# Tuning an antibody against YdcI, one side chain at a time

The target is YdcI, a bacterial transcriptional regulator of the LysR family.

Target sequence: MEKNGLFSQRIRLRHLHTFVAVAQQGTLGRAAETLNLSQPALSKTLNELEQLTGTRLFERGRLGAQLTLVGEQFLTHAVKVLDALNSAARR

Starting antibody Fv, numbered sequentially along each chain: VH: EVQLLESGGGLVQPGGSLRLSCAVSGIDFSISLMNWVRQAPGKGLEWIGIIYLFGEAYYATWAKGRFTISRDNSKNTVYLQMNSLRAEDTAVYYCARLSGITKPANTLDLWGQGTLVTVSS VL: DIQMTQSPSSVSASVGDRVTITCQSSPSIDSGYLSWYQQKPGKAPKLLIYEGSNLQSGVPSRFSGSGSGTDFTLTISSLQPEDFATYYCGGLDSSNGPWTFGGGTKVEIK

The predicted pose of the binder on its target:
């Protein structure tokens, strides 16, 4: 019943899509291109997500953004949520 | 004890089709970027394509149109569908993980043992 | 769209020899995207060097990687019997992007 204190009720699908895009593309710039967003807009959404979760999900480095340990755990859950929505979508 | 196990190889006639499978265990498949790589007898390694977490795939130019990569996260399996096969497609086919999400980054750090596809009359 | 040109295509060497293998990329790439692989006959490739110069766990220190930009080098400082294999460079020009391999270098017993 009570699983969900860790996923804030204020986390939106746009946060999850942004997070997964950064994880898959490895840099904020490429993720922004994939989502047809400006990099500042994408960065704002990612910062918002990190504030809502109360923790850093990425560390920035020379080769782009790498997941923190918590970020890796969050990615597993984000993928499950998005997969469930895709499976539930009727065509 | 990570395992990537390819299967589905064998003999097939020119113009035929074949679907390869790669079953993955010991890692979280749902967050793994999976690749197919082939190697013709006596030749070098040739990248075929990559599949992202939700099924979007990108291919080497030579592979587009004939080869399709798909994944089933519920079965921890990635697939390679090969159509209109030719003799030059004779090769050992490997699946491999790109470690860009996990460390060490930007490498093909995990490989299967490969499955042989022979295209011959 | 990158190309990796590896040389030499083969080398004959004796146990104890120093072996140097080169890989040239076109266009240039960050060394953090360049890795080296060893493959023995009938086996899958094995990661040796990642991010241009870092040894993968379990790889002997006689292997080293160097270079940047367009020119990268794998060196085996004192060749051992188990090092007779084919070596490949591989890489990409952006994280999680399309992959390219070099053509391979076969290291054979003289």
């Amino acid at each position: 019943m009570e699983k969900n204190g860790l996923f804030s009720q204020r986390i939106r699908l746009r946060h999850l899509h942004t997070f997964v895009a950064v994880a898959q593309q490895g840099t904020l710039g490429r993720a922004a291109e994939t989502l047809n967003l400006s990099q500042p807009a994408l960065s704002k959404t990612l910062n918002e997500l990190e504030q809502l979760t109360g923790t850093r999900l990425f560390e920035r480095g020379r080769l782009g953004a790498q997941l923190t340990l918590v970020g890796e755990q969050f990615l597993t859950h984000a993928v499950k949520v998005l997969d469930a929505l895709n499976s539930a979508a009727r065509r | 004890e990570v395992q990537l196990l390819e299967s589905g190889g064998g003999l097939v006639q020119p113009g035929g089709s074949l679907r390869l499978s790669c079953a993955v265990s010991g890692i979280d498949f749902s967050i793994s970027l999976m690749n197919w790589v082939r190697q013709a007898p006596g030749k070098g390694l040739e990248w075929i394509g990559i599949i992202y977490l939700f099924g979007e795939a990108y291919y080497a130019t030579w592979a587009k149109g004939r080869f399709t990569i798909s994944r089933d996260n519920s079965k921890n399996t990635v697939y390679l569908q090969m159509n209109s096969l030719r003799a030059e497609d004779t090769a050992v086919y490997y699946c491999a993980r790109l470690s860009g999400i996990t460390k060490p980054a930007n490498t093909l750090d995990l490989w299967g043992q490969g499955t042989l596809v022979t295209v011959s009359s | 769209d990158i190309q990796m040109t590896q040389s030499p295509s083969s080398v004959s060497a004796s146990v104890g020899d120093r072996v140097t293998i080169t890989c040239q990329s076109s266009p240039s790439i960050d060394s953090g995207y360049l890795s080296w692989y060893q493959q023995k006959p009938g086996k899958a490739p094995k990661l040796l060097i990642y991010e241009g110069s870092n040894l993968q766990s379990g790889v002997p220190s006689r292997f080293s990687g160097s270079g940047s930009g367009t020119d990268f080098t794998l060196t085996i400082s004192s060749l051992q019997p188990e090092d007779f294999a084919t070596y490949y460079c591989g890489g990409l020009d952006s994280s999680n992007g399309p992959w390219t391999f070099g053509g391979g270098t076969k290291v054979e017993i003289k």

Every structure and binding outcome here comes from computation, and none from measurement.

## 1. Heavy-chain asparagine 106 to tryptophan

Heavy-chain Asn106, in CDR-H3, has no lasting contact with the target. With tryptophan here, the design is predicted to fall far behind the running best, at this point the starting antibody.

The new ring lies against target Gly26 and Leu63, and light-chain Ser31 gains a hydrogen bond to target Arg62. These added contacts don't explain the loss, though such a bulky ring may be hard to accommodate.

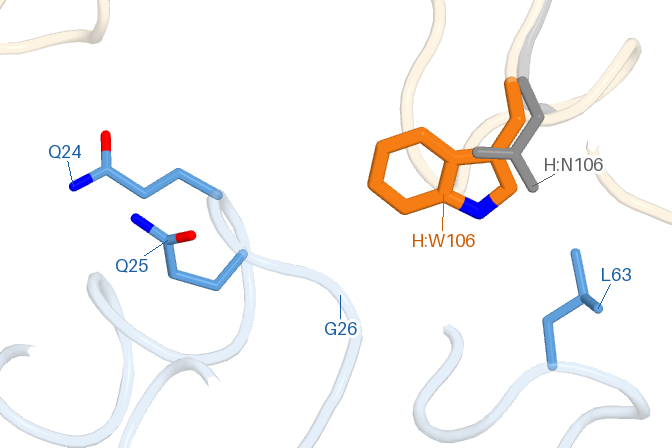
Heavy-chain asparagine 106 to tryptophan, with the old side chain in gray, the new one in orange, and target Gln24, Gln25, Gly26 and Leu63 in blue. Dashes in these pictures mark polar contacts in a single prediction; only those that persist from model to model count as bonds in the text.

## 2. Heavy-chain serine 30 to threonine

Heavy-chain Ser30, in CDR-H1, just grazes target Val79. The threonine variant is predicted to bind more loosely than the running best.

Its extra methyl group comes with closer contact to target Thr76 and Val79. That looks harmless, so the cost may lie elsewhere, perhaps in how a branched residue shapes the loop.

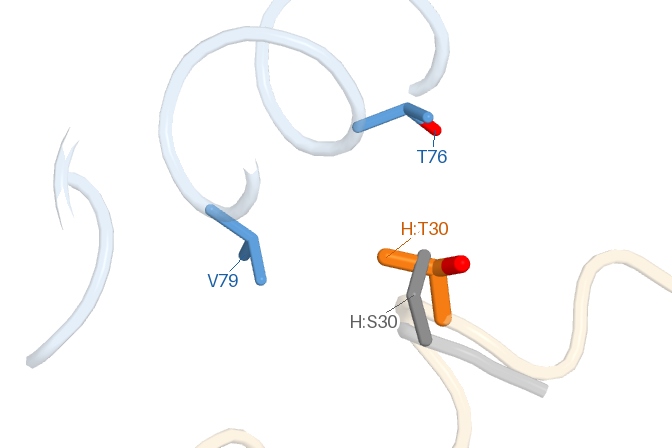
Heavy-chain serine 30 to threonine, beside target Thr76 and Val79.

## 3. Heavy-chain threonine 102 to glutamine

Heavy-chain Thr102, in CDR-H3, brushes target Glu72. The predicted effect of glutamine on binding is negative.

Glutamine makes the same faint contact, and the antibody shifts on the target. The longer side chain finds no hydrogen-bond partner there, which may leave nothing to pay for the disturbance.

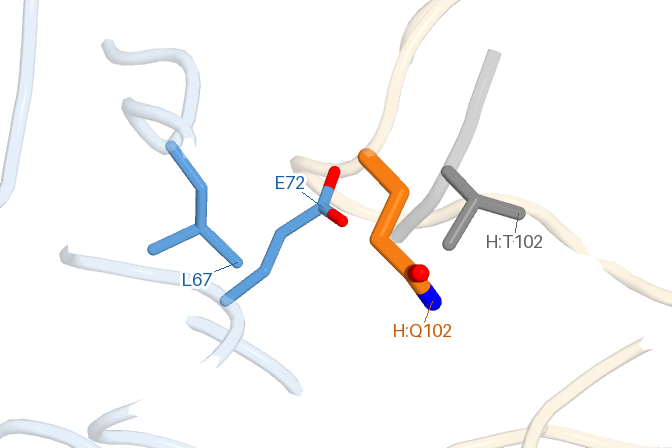
Heavy-chain threonine 102 to glutamine, near target Leu67 and Glu72.

## 4. Heavy-chain isoleucine 31 to valine

Heavy-chain Ile31, in CDR-H1, rests against Leu75 on a target helix. Valine, one carbon smaller, is a predicted step back from the running best.

Val31 touches both Leu75 and Val79. Heavy-chain Leu33 also meets target Gln24, heavy-chain Ile101 meets Gly26, and light-chain Tyr33 meets Thr27. Broader contact need not mean better fit, and valine may fill this hydrophobic spot less snugly.

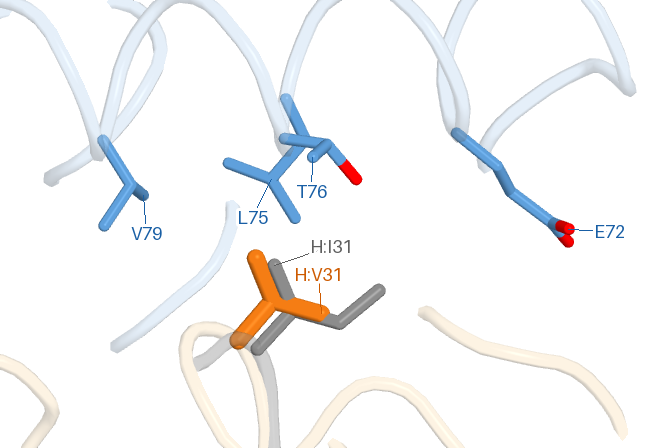
Heavy-chain isoleucine 31 to valine, with target Glu72, Leu75, Thr76 and Val79.

## 5. Light-chain glycine 32 to glutamate

Light-chain Gly32, in CDR-L1, sits at the fringe of target Arg62 and Leu63. The glutamate variant is expected to hold less tightly than the running best.

Glu32 only skims Arg62, the pose shifts, and light-chain Asp30 loses its salt bridge to that arginine. Heavy-chain Ile31 and Ile101 and light-chain Tyr33 pick up contacts, apparently too little to compensate. An acid placed near a base is no guarantee of a new ion pair.

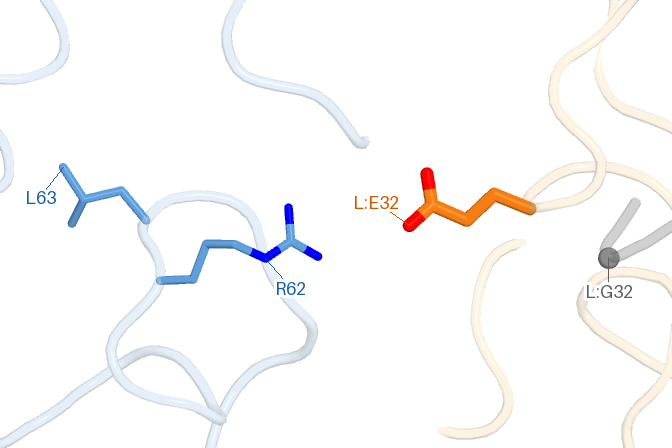
Light-chain glycine 32 to glutamate, next to target Arg62 and Leu63.

## 6. Heavy-chain phenylalanine 54 to valine

Heavy-chain Phe54, in CDR-H2, nestles among target Val20, Val79, Leu82 and Asp83. Valine has a strongly negative effect on predicted binding.

The variant cannot be placed reliably on the target, so its contacts are unknown. The aromatic ring probably anchors the antibody in a largely hydrophobic patch that valine is too short to span.

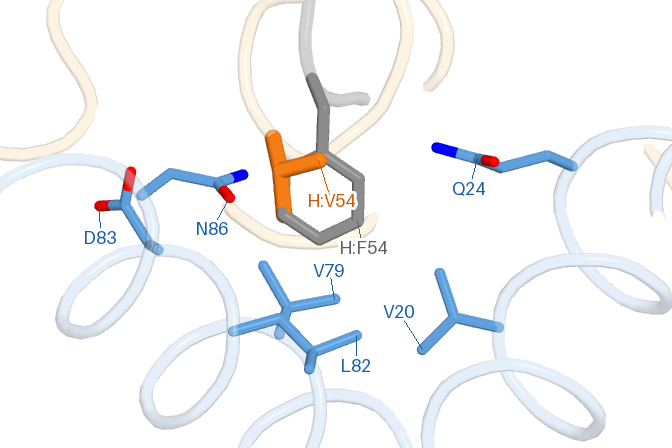
Heavy-chain phenylalanine 54 to valine, with target Val20, Gln24, Val79, Leu82, Asp83 and Asn86.

## 7. Heavy-chain isoleucine 31 to leucine

This mutation keeps the size of heavy-chain Ile31, the neighbor of target Leu75, but moves its branch point. The prediction is a large regression from the running best.

No trustworthy binding arrangement emerges. Together with the valine variant, this suggests that the site needs both isoleucine's length and its branching next to the backbone.

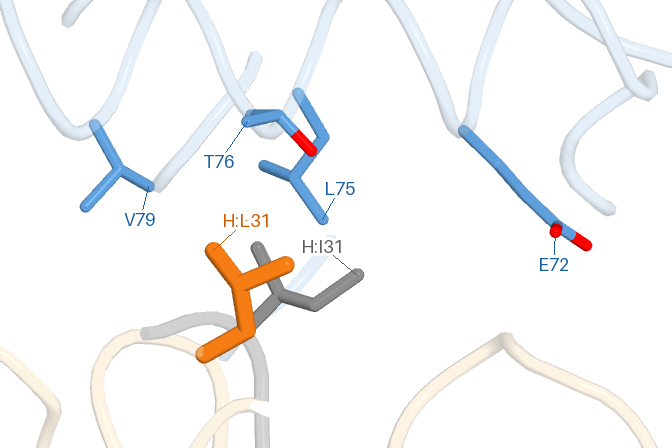
Heavy-chain isoleucine 31 to leucine, with target Glu72, Leu75, Thr76 and Val79.

## 8. Heavy-chain glycine 100 to arginine

Heavy-chain Gly100, in CDR-H3, makes no consistent contact with the target. The arginine variant is predicted to bind more tightly and becomes the running best.

Arg100 hydrogen-bonds to the backbone of target Gln24 and lies along Gln25 and Gly26, where a helix gives way to a loop. Helix ends like this expose carbonyl oxygens that suit arginine's donors. That benefit seems to outweigh the nearby positive charge of target Arg30.

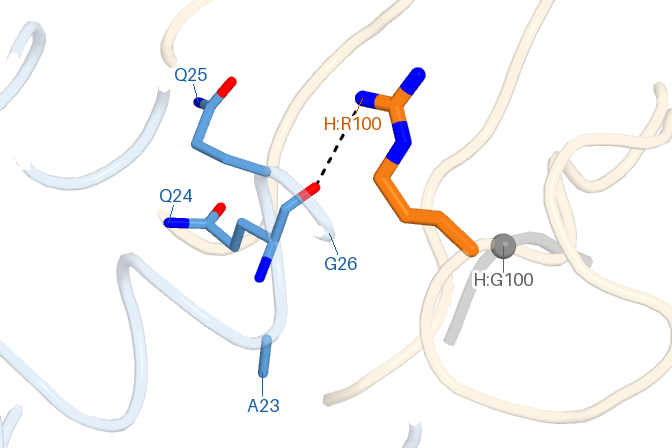
Heavy-chain glycine 100 to arginine, beside target Ala23, Gln24, Gln25 and Gly26.

## 9. Heavy-chain leucine 53 to serine

Heavy-chain Leu53, in CDR-H2, leans on target Gln24 and hydrogen-bonds to it through its own backbone. Serine's effect on modelled binding is sharply negative.

The antibody adopts a different pose, with Ser53 bonding to the backbone of target Thr53. Serine could in principle keep the original backbone bond, so leucine's bulk is probably what holds the loop against Gln24.

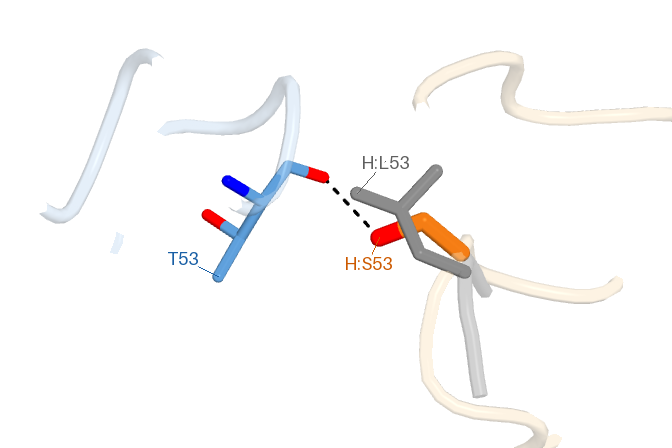
Heavy-chain leucine 53 to serine, with target Thr53 and the old binder overlaid on the new pose.

## 10. Heavy-chain threonine 102 to serine

In the design carrying Arg100, heavy-chain Thr102 presses against target Glu72. Serine is a predicted improvement and joins Arg100 in the running best.

Ser102 hydrogen-bonds to target Glu59 and pairs backbone to backbone with Leu67, both on strands. Heavy-chain Tyr52 gains contact with target Gln25, while heavy-chain Phe54 leaves Val20 and Ile101 leaves Leu67. Dropping threonine's methyl may let the loop settle against the strand, where the hydroxyl finds an acidic partner.

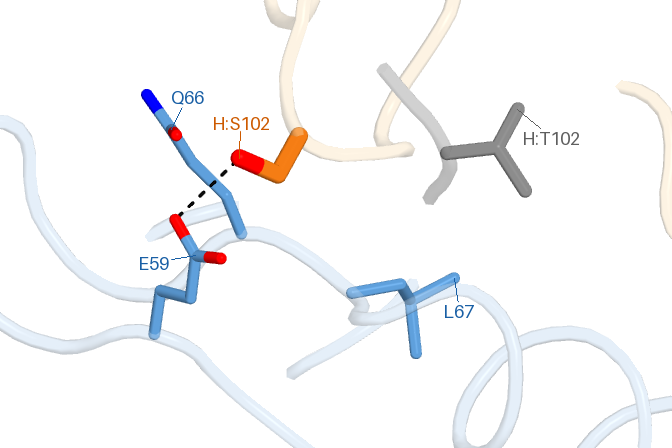
Heavy-chain threonine 102 to serine, with target Glu59, Gln66 and Leu67 and the old binder overlaid on the new pose.

## 11. Heavy-chain asparagine 106 to tryptophan

The first mutation returns in a changed loop, where heavy-chain Asn106 now lightly touches target Leu63 and Gln66. The variant is predicted to bind far more loosely than the running best.

Trp106 sits on target Gly26, while heavy-chain Arg100 loses both its contact there and a hydrogen bond to the Gln25 backbone. Light-chain Glu51 parts from target Leu63, although heavy-chain Phe54 regains Val20. The ring seems to crowd out useful neighbors, but since it also fares badly without Arg100, that competition cannot be the whole reason.

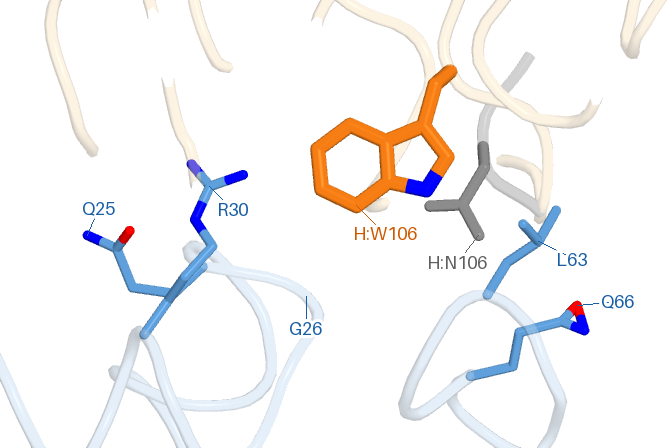
Heavy-chain asparagine 106 to tryptophan, with target Gln25, Gly26, Arg30, Leu63 and Gln66.

## 12. Heavy-chain serine 102 to lysine

Heavy-chain Ser102 bonds to target Glu59 and to the backbone of Leu67. Lysine's predicted effect on binding is about neutral, so serine stays.

Lys102 lies against Glu59, forms a salt bridge with it and keeps the backbone pairing. Small size is evidently not required. Serine and lysine both engage Glu59 and Leu67, which may be what matters; glutamine, tried before Arg100 was present, bonded to neither.

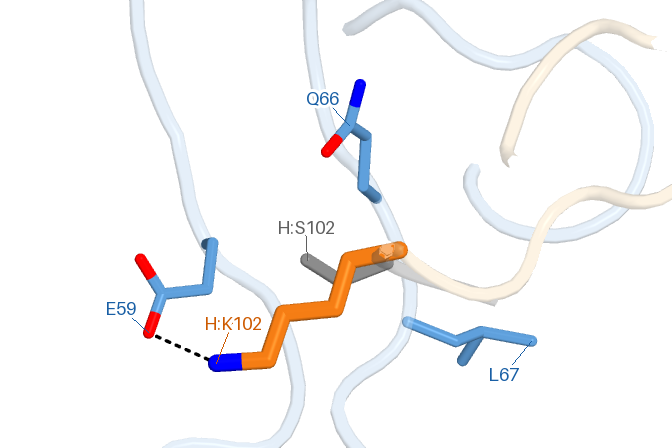
Heavy-chain serine 102 to lysine, beside target Glu59, Gln66 and Leu67.

## 13. Heavy-chain proline 104 to glycine

Heavy-chain Pro104, in CDR-H3, has no persistent contact with the target. Glycine is a predicted advance on the running best and is carried forward.

Gly104 stays clear of the target too, but heavy-chain Arg100 gains a hydrogen bond to the backbone of target Ala23. Releasing proline's rigid ring probably lets the loop seat the arginine better.

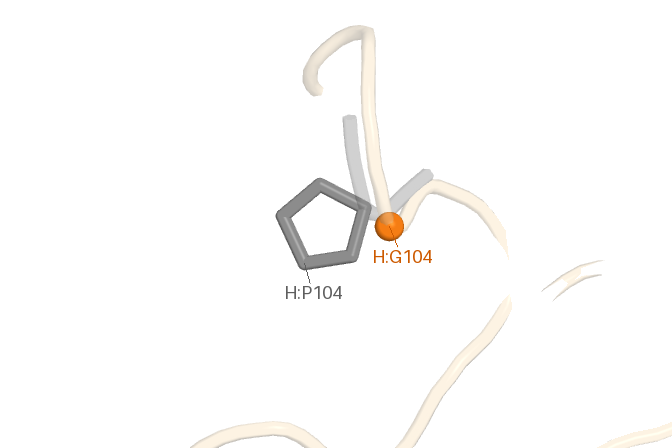
Heavy-chain proline 104 to glycine, with no target residue close enough to draw.

## 14. Light-chain serine 95 to glycine

Light-chain Ser95, in CDR-L3, now hydrogen-bonds through its backbone to target Arg30. The glycine variant is predicted to bind roughly on par with the running best, which keeps serine.

Gly95 makes only glancing contact with target Gln25 and Arg30, while light-chain Asn96 moves against Arg30. The new contact may offset the lost bond.

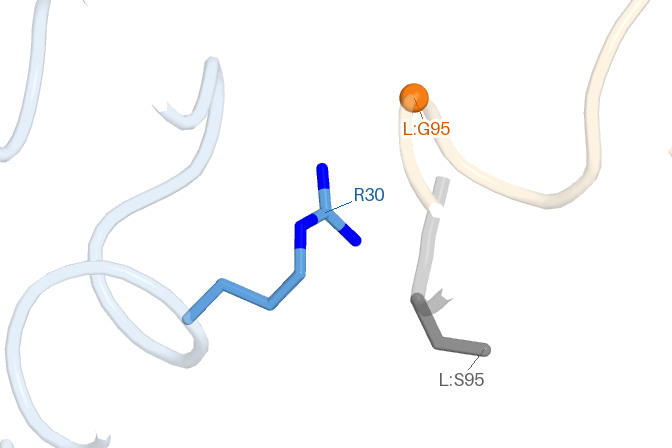
Light-chain serine 95 to glycine, with target Arg30 and the old binder overlaid on the new pose.

## 15. Light-chain aspartate 30 to tryptophan

Light-chain Asp30, in CDR-L1, lies against target Arg62 and forms a salt bridge with it. The computed effect of tryptophan on binding is heavily negative.

Trp30 finds no stable hold on the target. Light-chain Tyr33 loses its hydrogen bond to the backbone of target Leu63, and heavy-chain Arg100 sits near the like charge of target Arg30. The salt bridge probably helps fasten the whole light-chain loop.

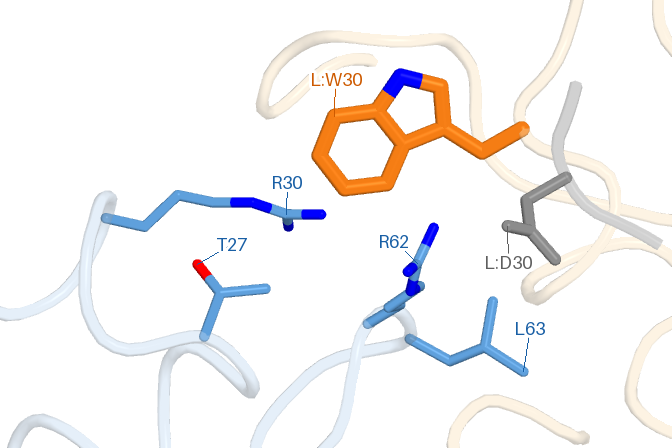
Light-chain aspartate 30 to tryptophan, with target Thr27, Arg30, Arg62 and Leu63.

## What YdcI asks of a binder

The best design overall carries three heavy-chain mutations: glycine 100 to arginine, threonine 102 to serine and proline 104 to glycine. It is predicted to bind far better than the start, with a confidently modelled interface.

Final sequence: VH: EVQLLESGGGLVQPGGSLRLSCAVSGIDFSISLMNWVRQAPGKGLEWIGIIYLFGEAYYATWAKGRFTISRDNSKNTVYLQMNSLRAEDTAVYYCARLSRISKGANTLDLWGQGTLVTVSS VL: DIQMTQSPSSVSASVGDRVTITCQSSPSIDSGYLSWYQQKPGKAPKLLIYEGSNLQSGVPSRFSGSGSGTDFTLTISSLQPEDFATYYCGGLDSSNGPWTFGGGTKVEIK

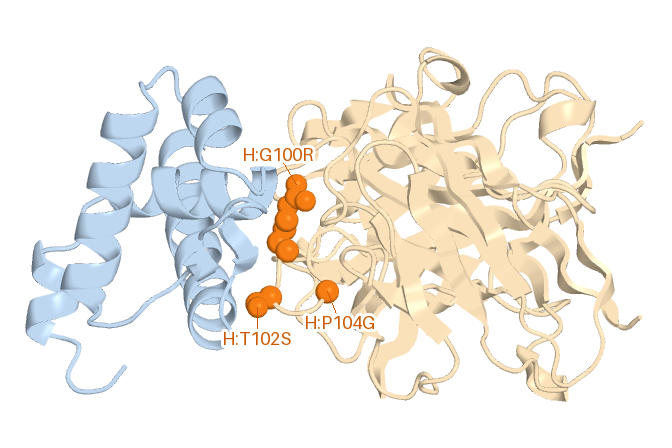
The final complex, with the target in pale blue, the binder in pale orange and the side chains that differ from the start as orange spheres.

On the target's helices, the predictions favor well-fitted hydrophobic side chains from the heavy chain: Phe54 among Val20, Val79 and Leu82, Ile31 against Leu75, and Leu53 against Gln24.

Elsewhere they favor precise polar partners. Heavy-chain Arg100 bonds to the target backbone from Ala23 to Gln25, apparently helped by a flexible Gly104. Serine or lysine at heavy-chain 102 engages target Glu59 while pairing with the Leu67 backbone. Light-chain Asp30 supplies the acid for target Arg62, whereas light-chain 95 tolerates glycine.

The predictions argue against shrinking or reshaping the hydrophobic anchors, against threonine at heavy-chain 30 or tryptophan at heavy-chain 106, and against light-chain mutations at 30 or 32 that break the Arg62 salt bridge. Extra contact alone is a poor guide: the favored mutations all come with new hydrogen bonds to the target's backbone.